The target is a PqqD family protein from Betaproteobacteria, possibly a single domain of it: MKVSIPDSVLSTELHDEGVLLNLETGEYFGLDGVGMEMWKLLRANGDVGAARAALLEQYDVAEDVLAKDLDELIAKLAERKLLVVADE

The starting binder is a nanobody, numbered sequentially rather than by an antibody scheme: QVQLQESGGGLVQAGGSLRLSCAASGSTSEFDIFGWYRQAPGKEREQVAGIIGEEITFYADSVKGRFTISRDNDTVYLQMNSLKPEDTAVYYCAAFELDGGFYPATGKYWGQGTQVTVSS

Computed backbone of the complex, before any changes:
């Protein structure tokens, strides 16, 4: 599964939190530490499988737990037009 | 209760400048994000500028290089230079609260708006 982040989505960090802005909707969203790390990997890799593999190397967590958390974040981001899910 | 009050709007000739102000008062909460939005008649409201914390700024492409957002404590400013007739709109200030985790912005607060009219 591949994802892409529209050019209209800006991200930055304030202290230990991430902030996303959707320029098309004018909406702001907050991310905490794990969410921001997931965001960065999705931005860098567009391939969800590669992002999952990188996260498994960083976190001591069961693969099925991580996959569920990542899929849930992707669904929330897509609902708010902060990323686009694409077929390969 | 959070109250946002815009000021500084008015009538100006094309090429002129205006400085909008927005004072936030009431709530004990500190806001980490302020934004300026505008709405022209018959159009949807759009964000023109935002500031995150004290120094992280961003702008719509239509105003880049002409508008500058800044902040001094609980007052947020929008310096508008090289104004064009298409900048004519009601300008709104907004403030946002952040809370950890992923969520849409809640606790969004809006001012009543200030009219900016740019004549040719």
């Amino acid at each position: 599964m591949k994802v892409s982040i529209p050019d209209s989505v800006l991200s930055t960090e304030l202290h230990d939190e991430g902030v996303l802005l959707n320029l098309e909707t004018g909406e702001y969203f907050g991310l905490d530490g794990v969410g921001m790390e997931m965001w960065k990997l999705l931005r860098a890799n567009g391939d969800v499988g590669a992002a999952r593999a990188a996260l498994l190397e960083q976190y001591d967590v069961a693969e099925d737990v991580l996959a569920k958390d990542l899929d849930e974040l992707i669904a929330k981001l897509a609902e708010r037009k902060l990323l686009v899910v694409a077929d390969e | 209760q959070v109250q946002l009050q815009e000021s500084g709007g008015g009538l100006v000739q094309a090429g002129g400048s205006l400085r909008l102000s927005c004072a936030a008062s009431g709530s004990t909460s500190e806001f980490d994000i302020f934004g300026w939005y505008r709405q022209a008649p018959g159009k949807e409201r759009e964000q023109v500028a935002g500031i995150i914390g004290e120094e992280i700024t961003f702008y719509a492409d239509s105003v880049k290089g002409r508008f500058t957002i800044s902040r001094d404590n609980d007052t947020v400013y929008l310096q508008m230079n090289s104004l064009k007739p298409e900048d004519t709109a009601v300008y709104y200030c907004a403030a946002f609260e952040l809370d950890g985790g992923f969520y849409p912005a809640t606790g969004k607060y809006w001012g009543q708006g200030t009219q900016v009219t740019v004549s040719s």

All structures and effects on binding described here come from computation, not from experiment.

The first mutant is L98R, in CDR3, where the binder's Leu98 rests against Val19 on a target strand. Predicted binding is reduced, and the model cannot place the mutant reliably. A long, charged side chain probably makes a poor partner for the nonpolar valine. The starting design remains the current lead.

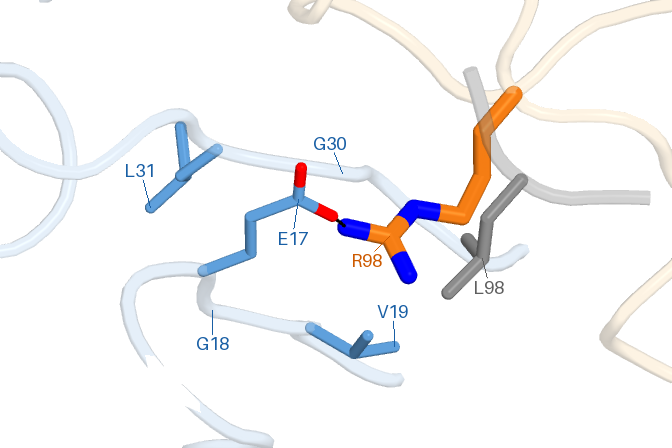
L98R beside target Glu17, Val19 and Leu31, with the old side chain gray, the new one orange and target residues blue. These views use one predicted model apiece and draw its polar contacts as dashes; the discussion ignores those that don't recur across predictions.

Next, I56T in CDR2 is paired with F102L in CDR3. Ile56 touches the target's Thr12, while Phe102 lies among target Phe29, Leu31, Leu73, Lys76, Leu77, Arg80 and Leu82. Predicted binding is essentially unchanged, and neither mutation is kept. Thr56 still meets Thr12. Leu102 retains only Leu31, Lys76 and Leu77, but a new backbone hydrogen bond to target Gly30 may compensate.

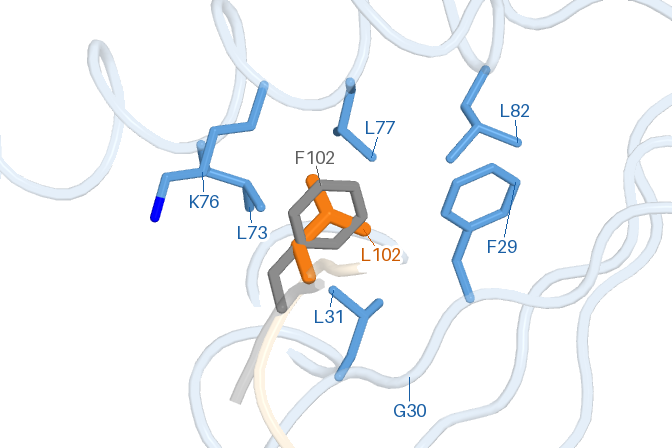
F102L among target Phe29, Gly30, Leu31, Leu73, Lys76 and Leu77.

F96Y, G101H and A105K all alter CDR3. Phe96 and Ala105 lie against the target's Tyr28, with Ala105 also hydrogen-bonding to it backbone to backbone, and Gly101 grazes target residues Gly30 to Asp32. The combination is predicted to be damaging and is dropped. No dependable binding geometry emerges. Added bulk near the target strand could be responsible, though the mutations cannot be separated.

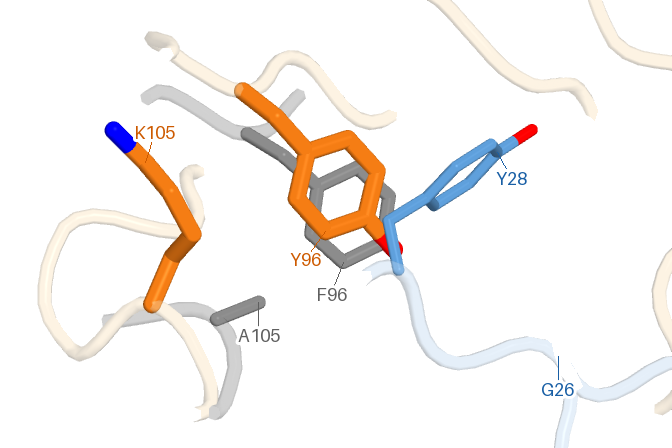
A105K and F96Y near target Gly26 and Tyr28.

G50D and G53D, in CDR2, come with F96N. Gly50 and Gly53 brush the target's Tyr28 and Leu14 respectively, and Phe96 leans on Tyr28. Predicted affinity decreases, so the current lead stands. The mutant's placement is uncertain, but polar and charged groups would plausibly be costly to bury against this largely nonpolar surface.

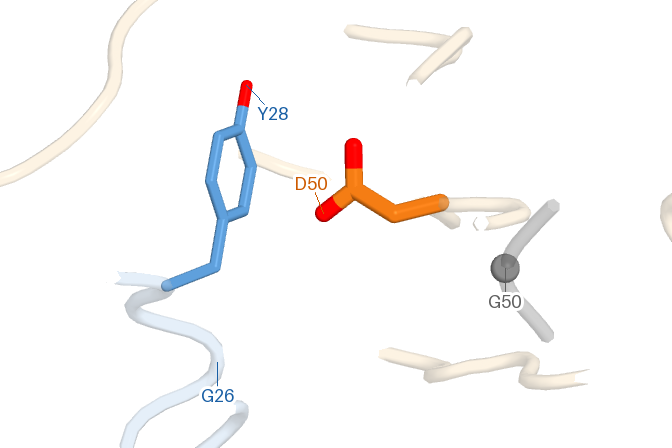
G50D with target Gly26 and Tyr28.

I52M changes a CDR2 residue that nestles among the target's Leu14, Val19 and Tyr28. The predicted effect is negative, and Ile52 stays. The model finds no convincing arrangement for the complex. Since methionine is also hydrophobic, the compact, branched shape of isoleucine is probably what suits this spot.

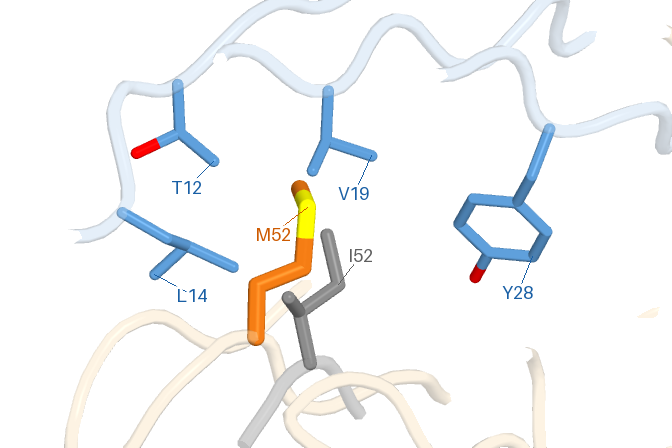
I52M among target Thr12, Leu14, Val19 and Tyr28.

F102L returns, now with F58H in CDR2. Phe58 covers target Leu10, Leu21 and Tyr28, and Phe102 occupies the hydrophobic pocket around target Leu73 and Leu77. Predicted binding is improved, and this mutant becomes the current lead. His58 keeps Leu21 and Tyr28 and adds a hydrogen bond to the tyrosine. Leu102 packs only against Leu31, and the binder's Gln47 no longer packs against Tyr28. The new hydrogen bond may help, but F58H is not tested alone.

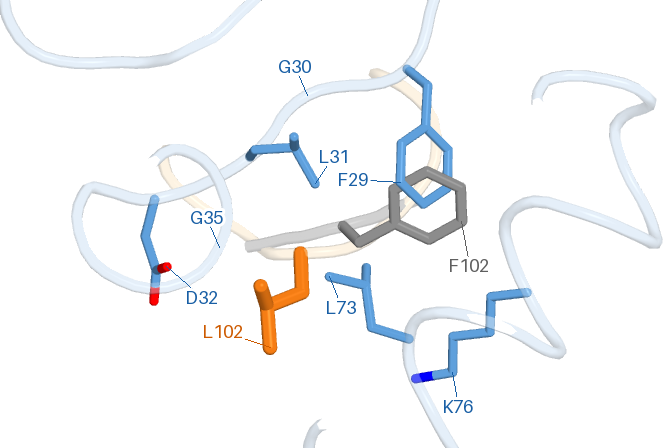
F102L with target Phe29, Leu31, Asp32, Gly35, Leu73 and Lys76.

G50D, L102I and Y103R are tried on this background. Gly50 skims the target's Tyr28, Leu102 contacts its Leu31, and Tyr103 hydrogen-bonds to its Gly30 backbone and to Lys76. Predicted affinity decreases sharply, and the mutant is discarded. Its binding mode is unresolved. Arg103 might be repelled by target Lys76, or Asp50 might crowd Tyr28.

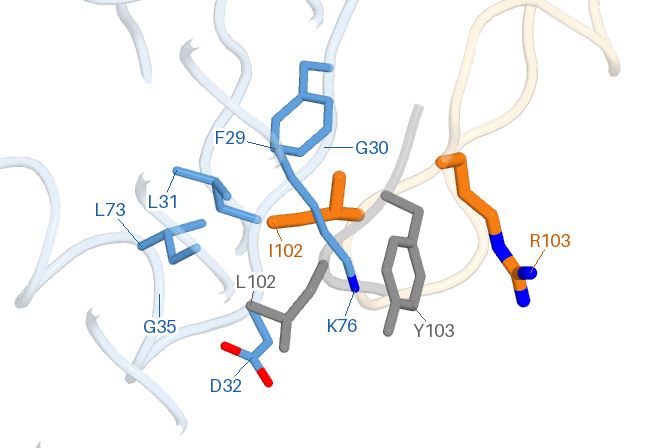
L102I and Y103R overlaid on the current lead's pose, near target Gly30, Leu31, Leu73 and Lys76.

L98H, G100R and G101Y change the middle of CDR3. Leu98 sits against target Val19, Gly100 lightly touches target Glu17 and Asp32, and Gly101 passes by target Gly30 to Asp32. Predicted binding is greatly reduced, and none is retained. Without a trustworthy model the cause is open, though losing both glycines could restrict the loop, and position 98 again loses its aliphatic side chain.

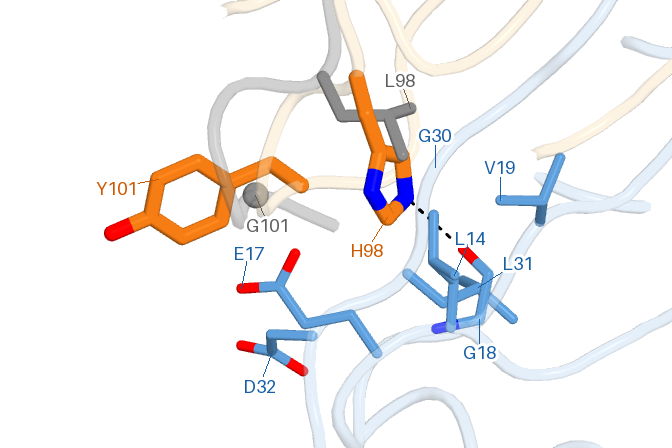
L98H and G101Y near target Leu14, Glu17, Val19, Leu31 and Asp32.

G50A with F96Y adds just a methyl and a hydroxyl, at positions that respectively brush and press on the target's Tyr28. The pair is predicted to be highly damaging and is set aside. The model cannot settle on a docked position. The space around Tyr28 may be too tight for one or both additions.

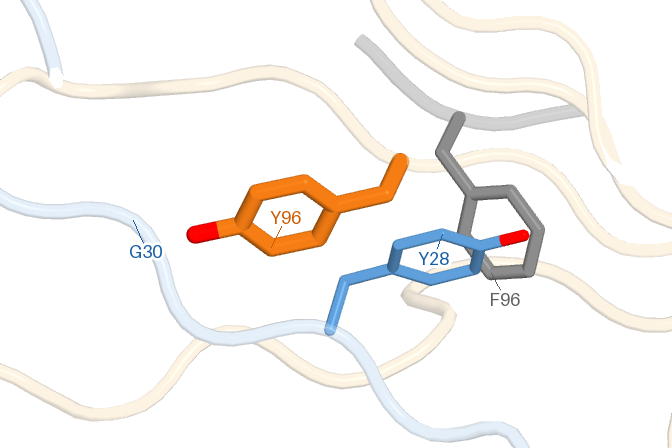
F96Y with target Tyr28 and Gly30.

I33V shortens a CDR1 side chain lying against target Tyr28, while G50V enlarges a residue that only grazes that ring. The predicted effect is strongly negative, leaving the current lead in place. No reliable complex is obtained. Shifting bulk from one position to the other apparently fails to preserve the fit around the tyrosine.

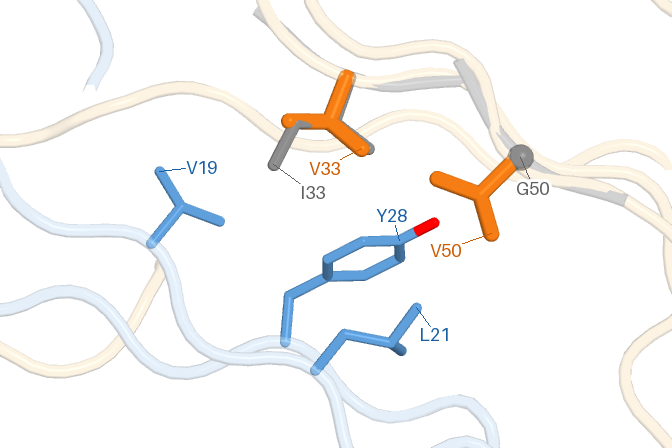
I33V and G50V overlaid on the current lead's pose, beside target Val19, Leu21 and Tyr28.

F96V, on its own, removes an aromatic ring that contacts the target's Tyr28. It is predicted to be tolerated, but is not adopted. Val96 scarcely reaches the tyrosine, which suggests that this ring contact is dispensable and that its loss alone would not explain the earlier results involving position 96.

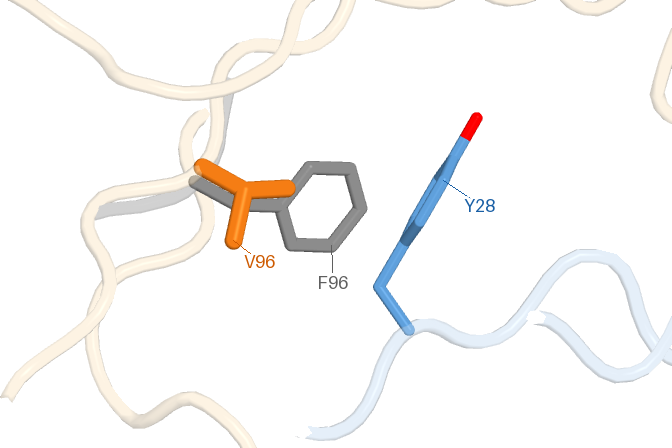
F96V next to target Tyr28.

D32Y in CDR1 accompanies I51V in CDR2. The binder's Asp32 lies against target Leu14, and Ile51 has only a glancing contact with target Tyr28. Predicted affinity decreases, so both are dropped. Tyr32 keeps Leu14 and also reaches target His15, while Val51 has no persistent contact. These contacts do not explain the decline.

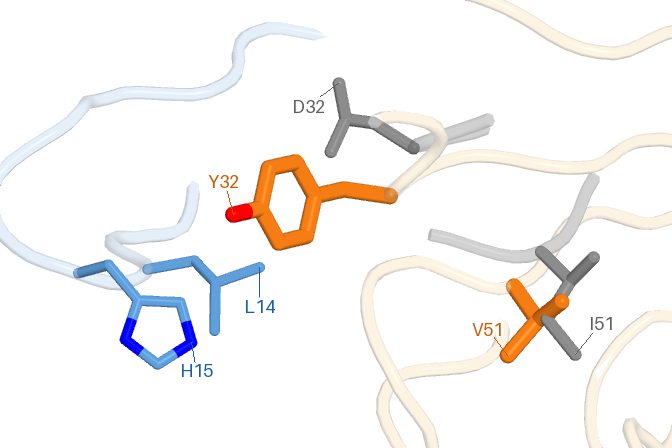
D32Y and I51V, with target Leu14 and His15.

Y103F, P104S and T106P alter the later part of CDR3. Tyr103 hydrogen-bonds to target Gly30 and Lys76, Pro104 rests on target Phe29 and Arg80, and Thr106 makes no lasting contact. Predicted binding is greatly improved, and all three enter the current lead.

Phe103 now fills the target pocket of Phe29, Leu31, Leu73, Lys76, Leu77, Arg80 and Leu82, which Phe102 held at the start. Ser104 takes over the backbone bond to Gly30, and Pro106 lies against Tyr28. Elsewhere, the binder's Gly101 gains a backbone bond to target Asp32, Ile33 reaches Val19, and Leu98 reaches Glu17. The loop seems to have shifted by one residue, combining a filled pocket with backbone pairing, although no single mutation can be credited.

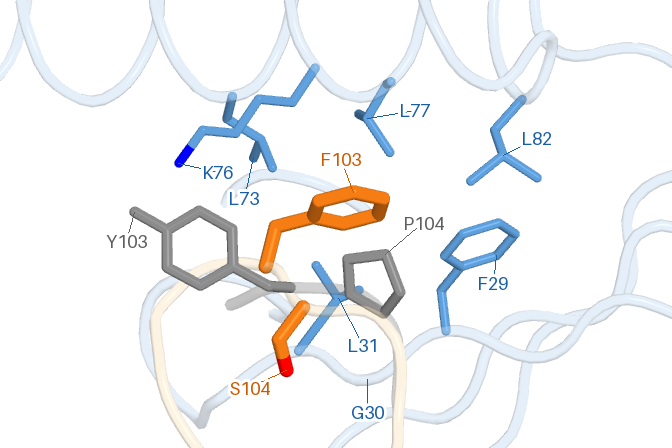
Y103F and P104S with target Phe29, Gly30, Leu31, Leu73, Lys76, Leu77 and Leu82.

I56T is now tested alone, replacing the isoleucine that meets target Thr12. Predicted binding is about the same, and Ile56 is retained. Thr56 preserves the contact, so a smaller branched residue seems sufficient. The binder's His58 gains target Leu23 but loses its packing and hydrogen bond with Tyr28, suggesting that this bond is not essential here.

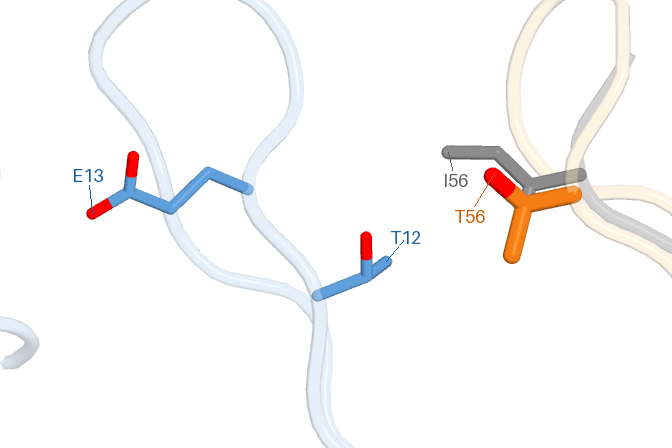
I56T beside target Thr12 and Glu13.

D99R reverses the charge of a CDR3 residue with no stable target contact. The mutation is predicted to be advantageous and joins the current lead. Arg99 makes no stable contact either, but the binder's Leu102 now reaches target Asp69. The explanation is probably indirect: the loop may settle differently, or a positive charge may better suit a site containing the target's Glu17, Asp32 and Asp69.

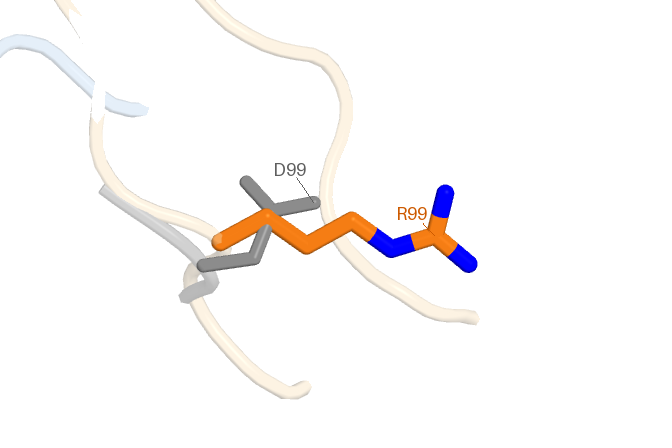
D99R, with no target residue close enough to be drawn.

G50F and F96T move an aromatic ring from position 96, where it contacts target Tyr28, to position 50, which only skims that residue. Predicted affinity decreases steeply, and the mutant is not kept. Its position on the target is undetermined. Because the similarly sized Val96 is tolerated on an earlier background, crowding by Phe50 is the likelier cause, although threonine's polarity could contribute.

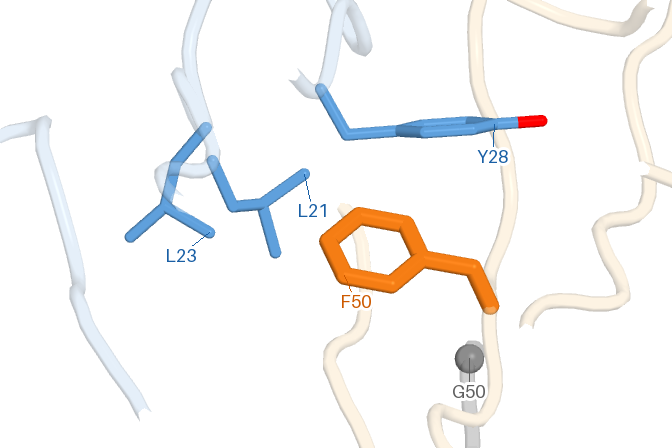
G50F near target Leu21, Leu23 and Tyr28.

I56T is repeated with Arg99 present, where Ile56 only brushes target Thr12 and Glu13. The predicted effect is neutral, and the current lead stays. Thr56 touches Thr12 lightly, as might be expected of a position at the rim of the interface.

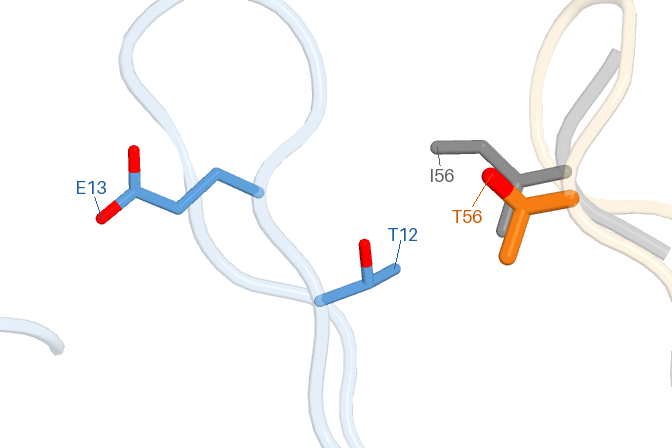
I56T with target Thr12 and Glu13.

D32R is combined with I56T. The binder's Asp32 abuts target Leu14, and Ile56 grazes target Thr12 and Glu13. Predicted binding is effectively unchanged, and neither is carried forward. Arg32 keeps Leu14 and forms a salt bridge with target Glu17, while Thr56 rests on Thr12. The salt bridge may gain little because water competes for exposed charges.

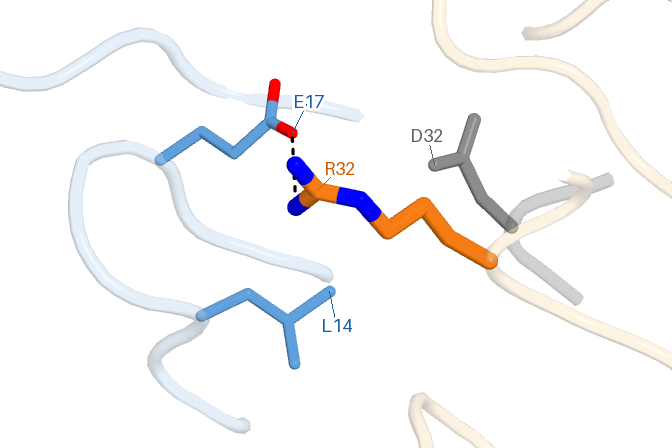
D32R with target Leu14 and Glu17.

G50N, G101K and P106Q replace a glycine close to target Tyr28, a glycine bonded to the backbone of target Asp32, and the proline lying on Tyr28. Predicted binding is severely reduced, and the current lead is kept. The model offers no credible placement. Crowding at position 50 or a distorted CDR3 backbone could each account for this.

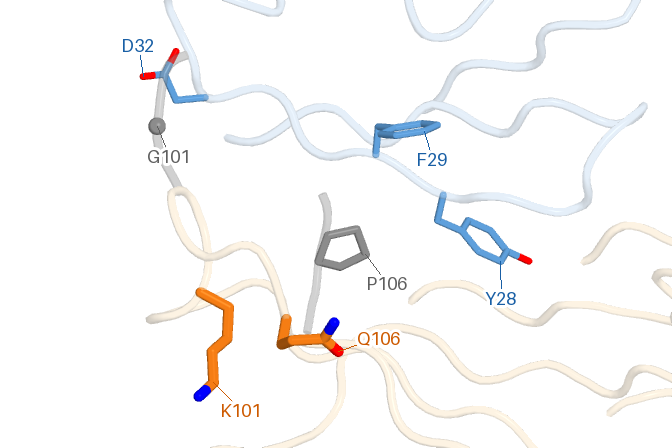
G101K and P106Q overlaid on the current lead's pose, near target Tyr28, Phe29 and Asp32.

The best design overall carries F58H, D99R, F102L, Y103F, P104S and T106P. Its interface is modelled with confidence, and its predicted binding is greatly improved over the start: QVQLQESGGGLVQAGGSLRLSCAASGSTSEFDIFGWYRQAPGKEREQVAGIIGEEITHYADSVKGRFTISRDNDTVYLQMNSLKPEDTAVYYCAAFELRGGLFSAPGKYWGQGTQVTVSS

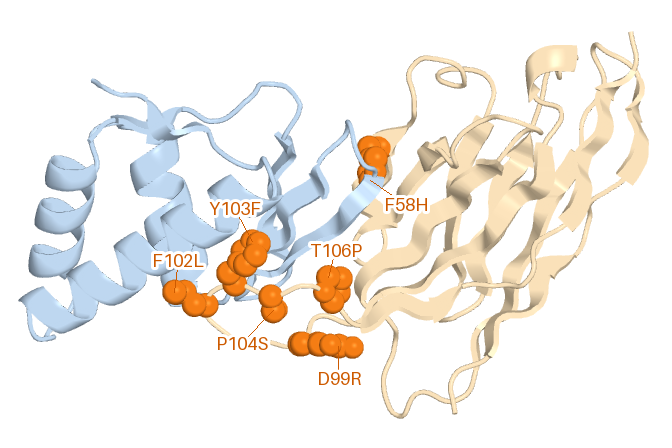
The final complex, with the target pale blue, the binder pale orange and side chains that differ from the start as orange spheres.

Against this target, the predictions favor a CDR3 that both fills the hydrophobic pocket and pairs with the neighboring backbone. Phe103 supplies a nonpolar ring between the target's Phe29 and Leu31 and its helical Leu73 and Leu77. Gly101 and Leu102 hydrogen-bond to target Asp32, and Ser104 to Gly30, all through the binder's backbone. Leu102 also meets target Val34, Gly35 and Asp69, and arginine is preferred to aspartate at binder position 99.

On the target's strands, the predictions favor close nonpolar packing around Tyr28, Val19 and Leu14, provided by the binder's Ile33, Ile52, Leu98 and Pro106, with His58 on target Leu21. Polar contacts complete the site, joining binder Tyr37 to the Gly26 backbone, Gln47 to Tyr28 and Lys108 to Glu27. Position 56 accepts threonine and position 96 valine, with no predicted gain.

The models argue against methionine at 52 and arginine at 98. They also favor keeping Gly50 and Gly101, since every mutant replacing either has reduced predicted binding, although those replacements always come with other mutations.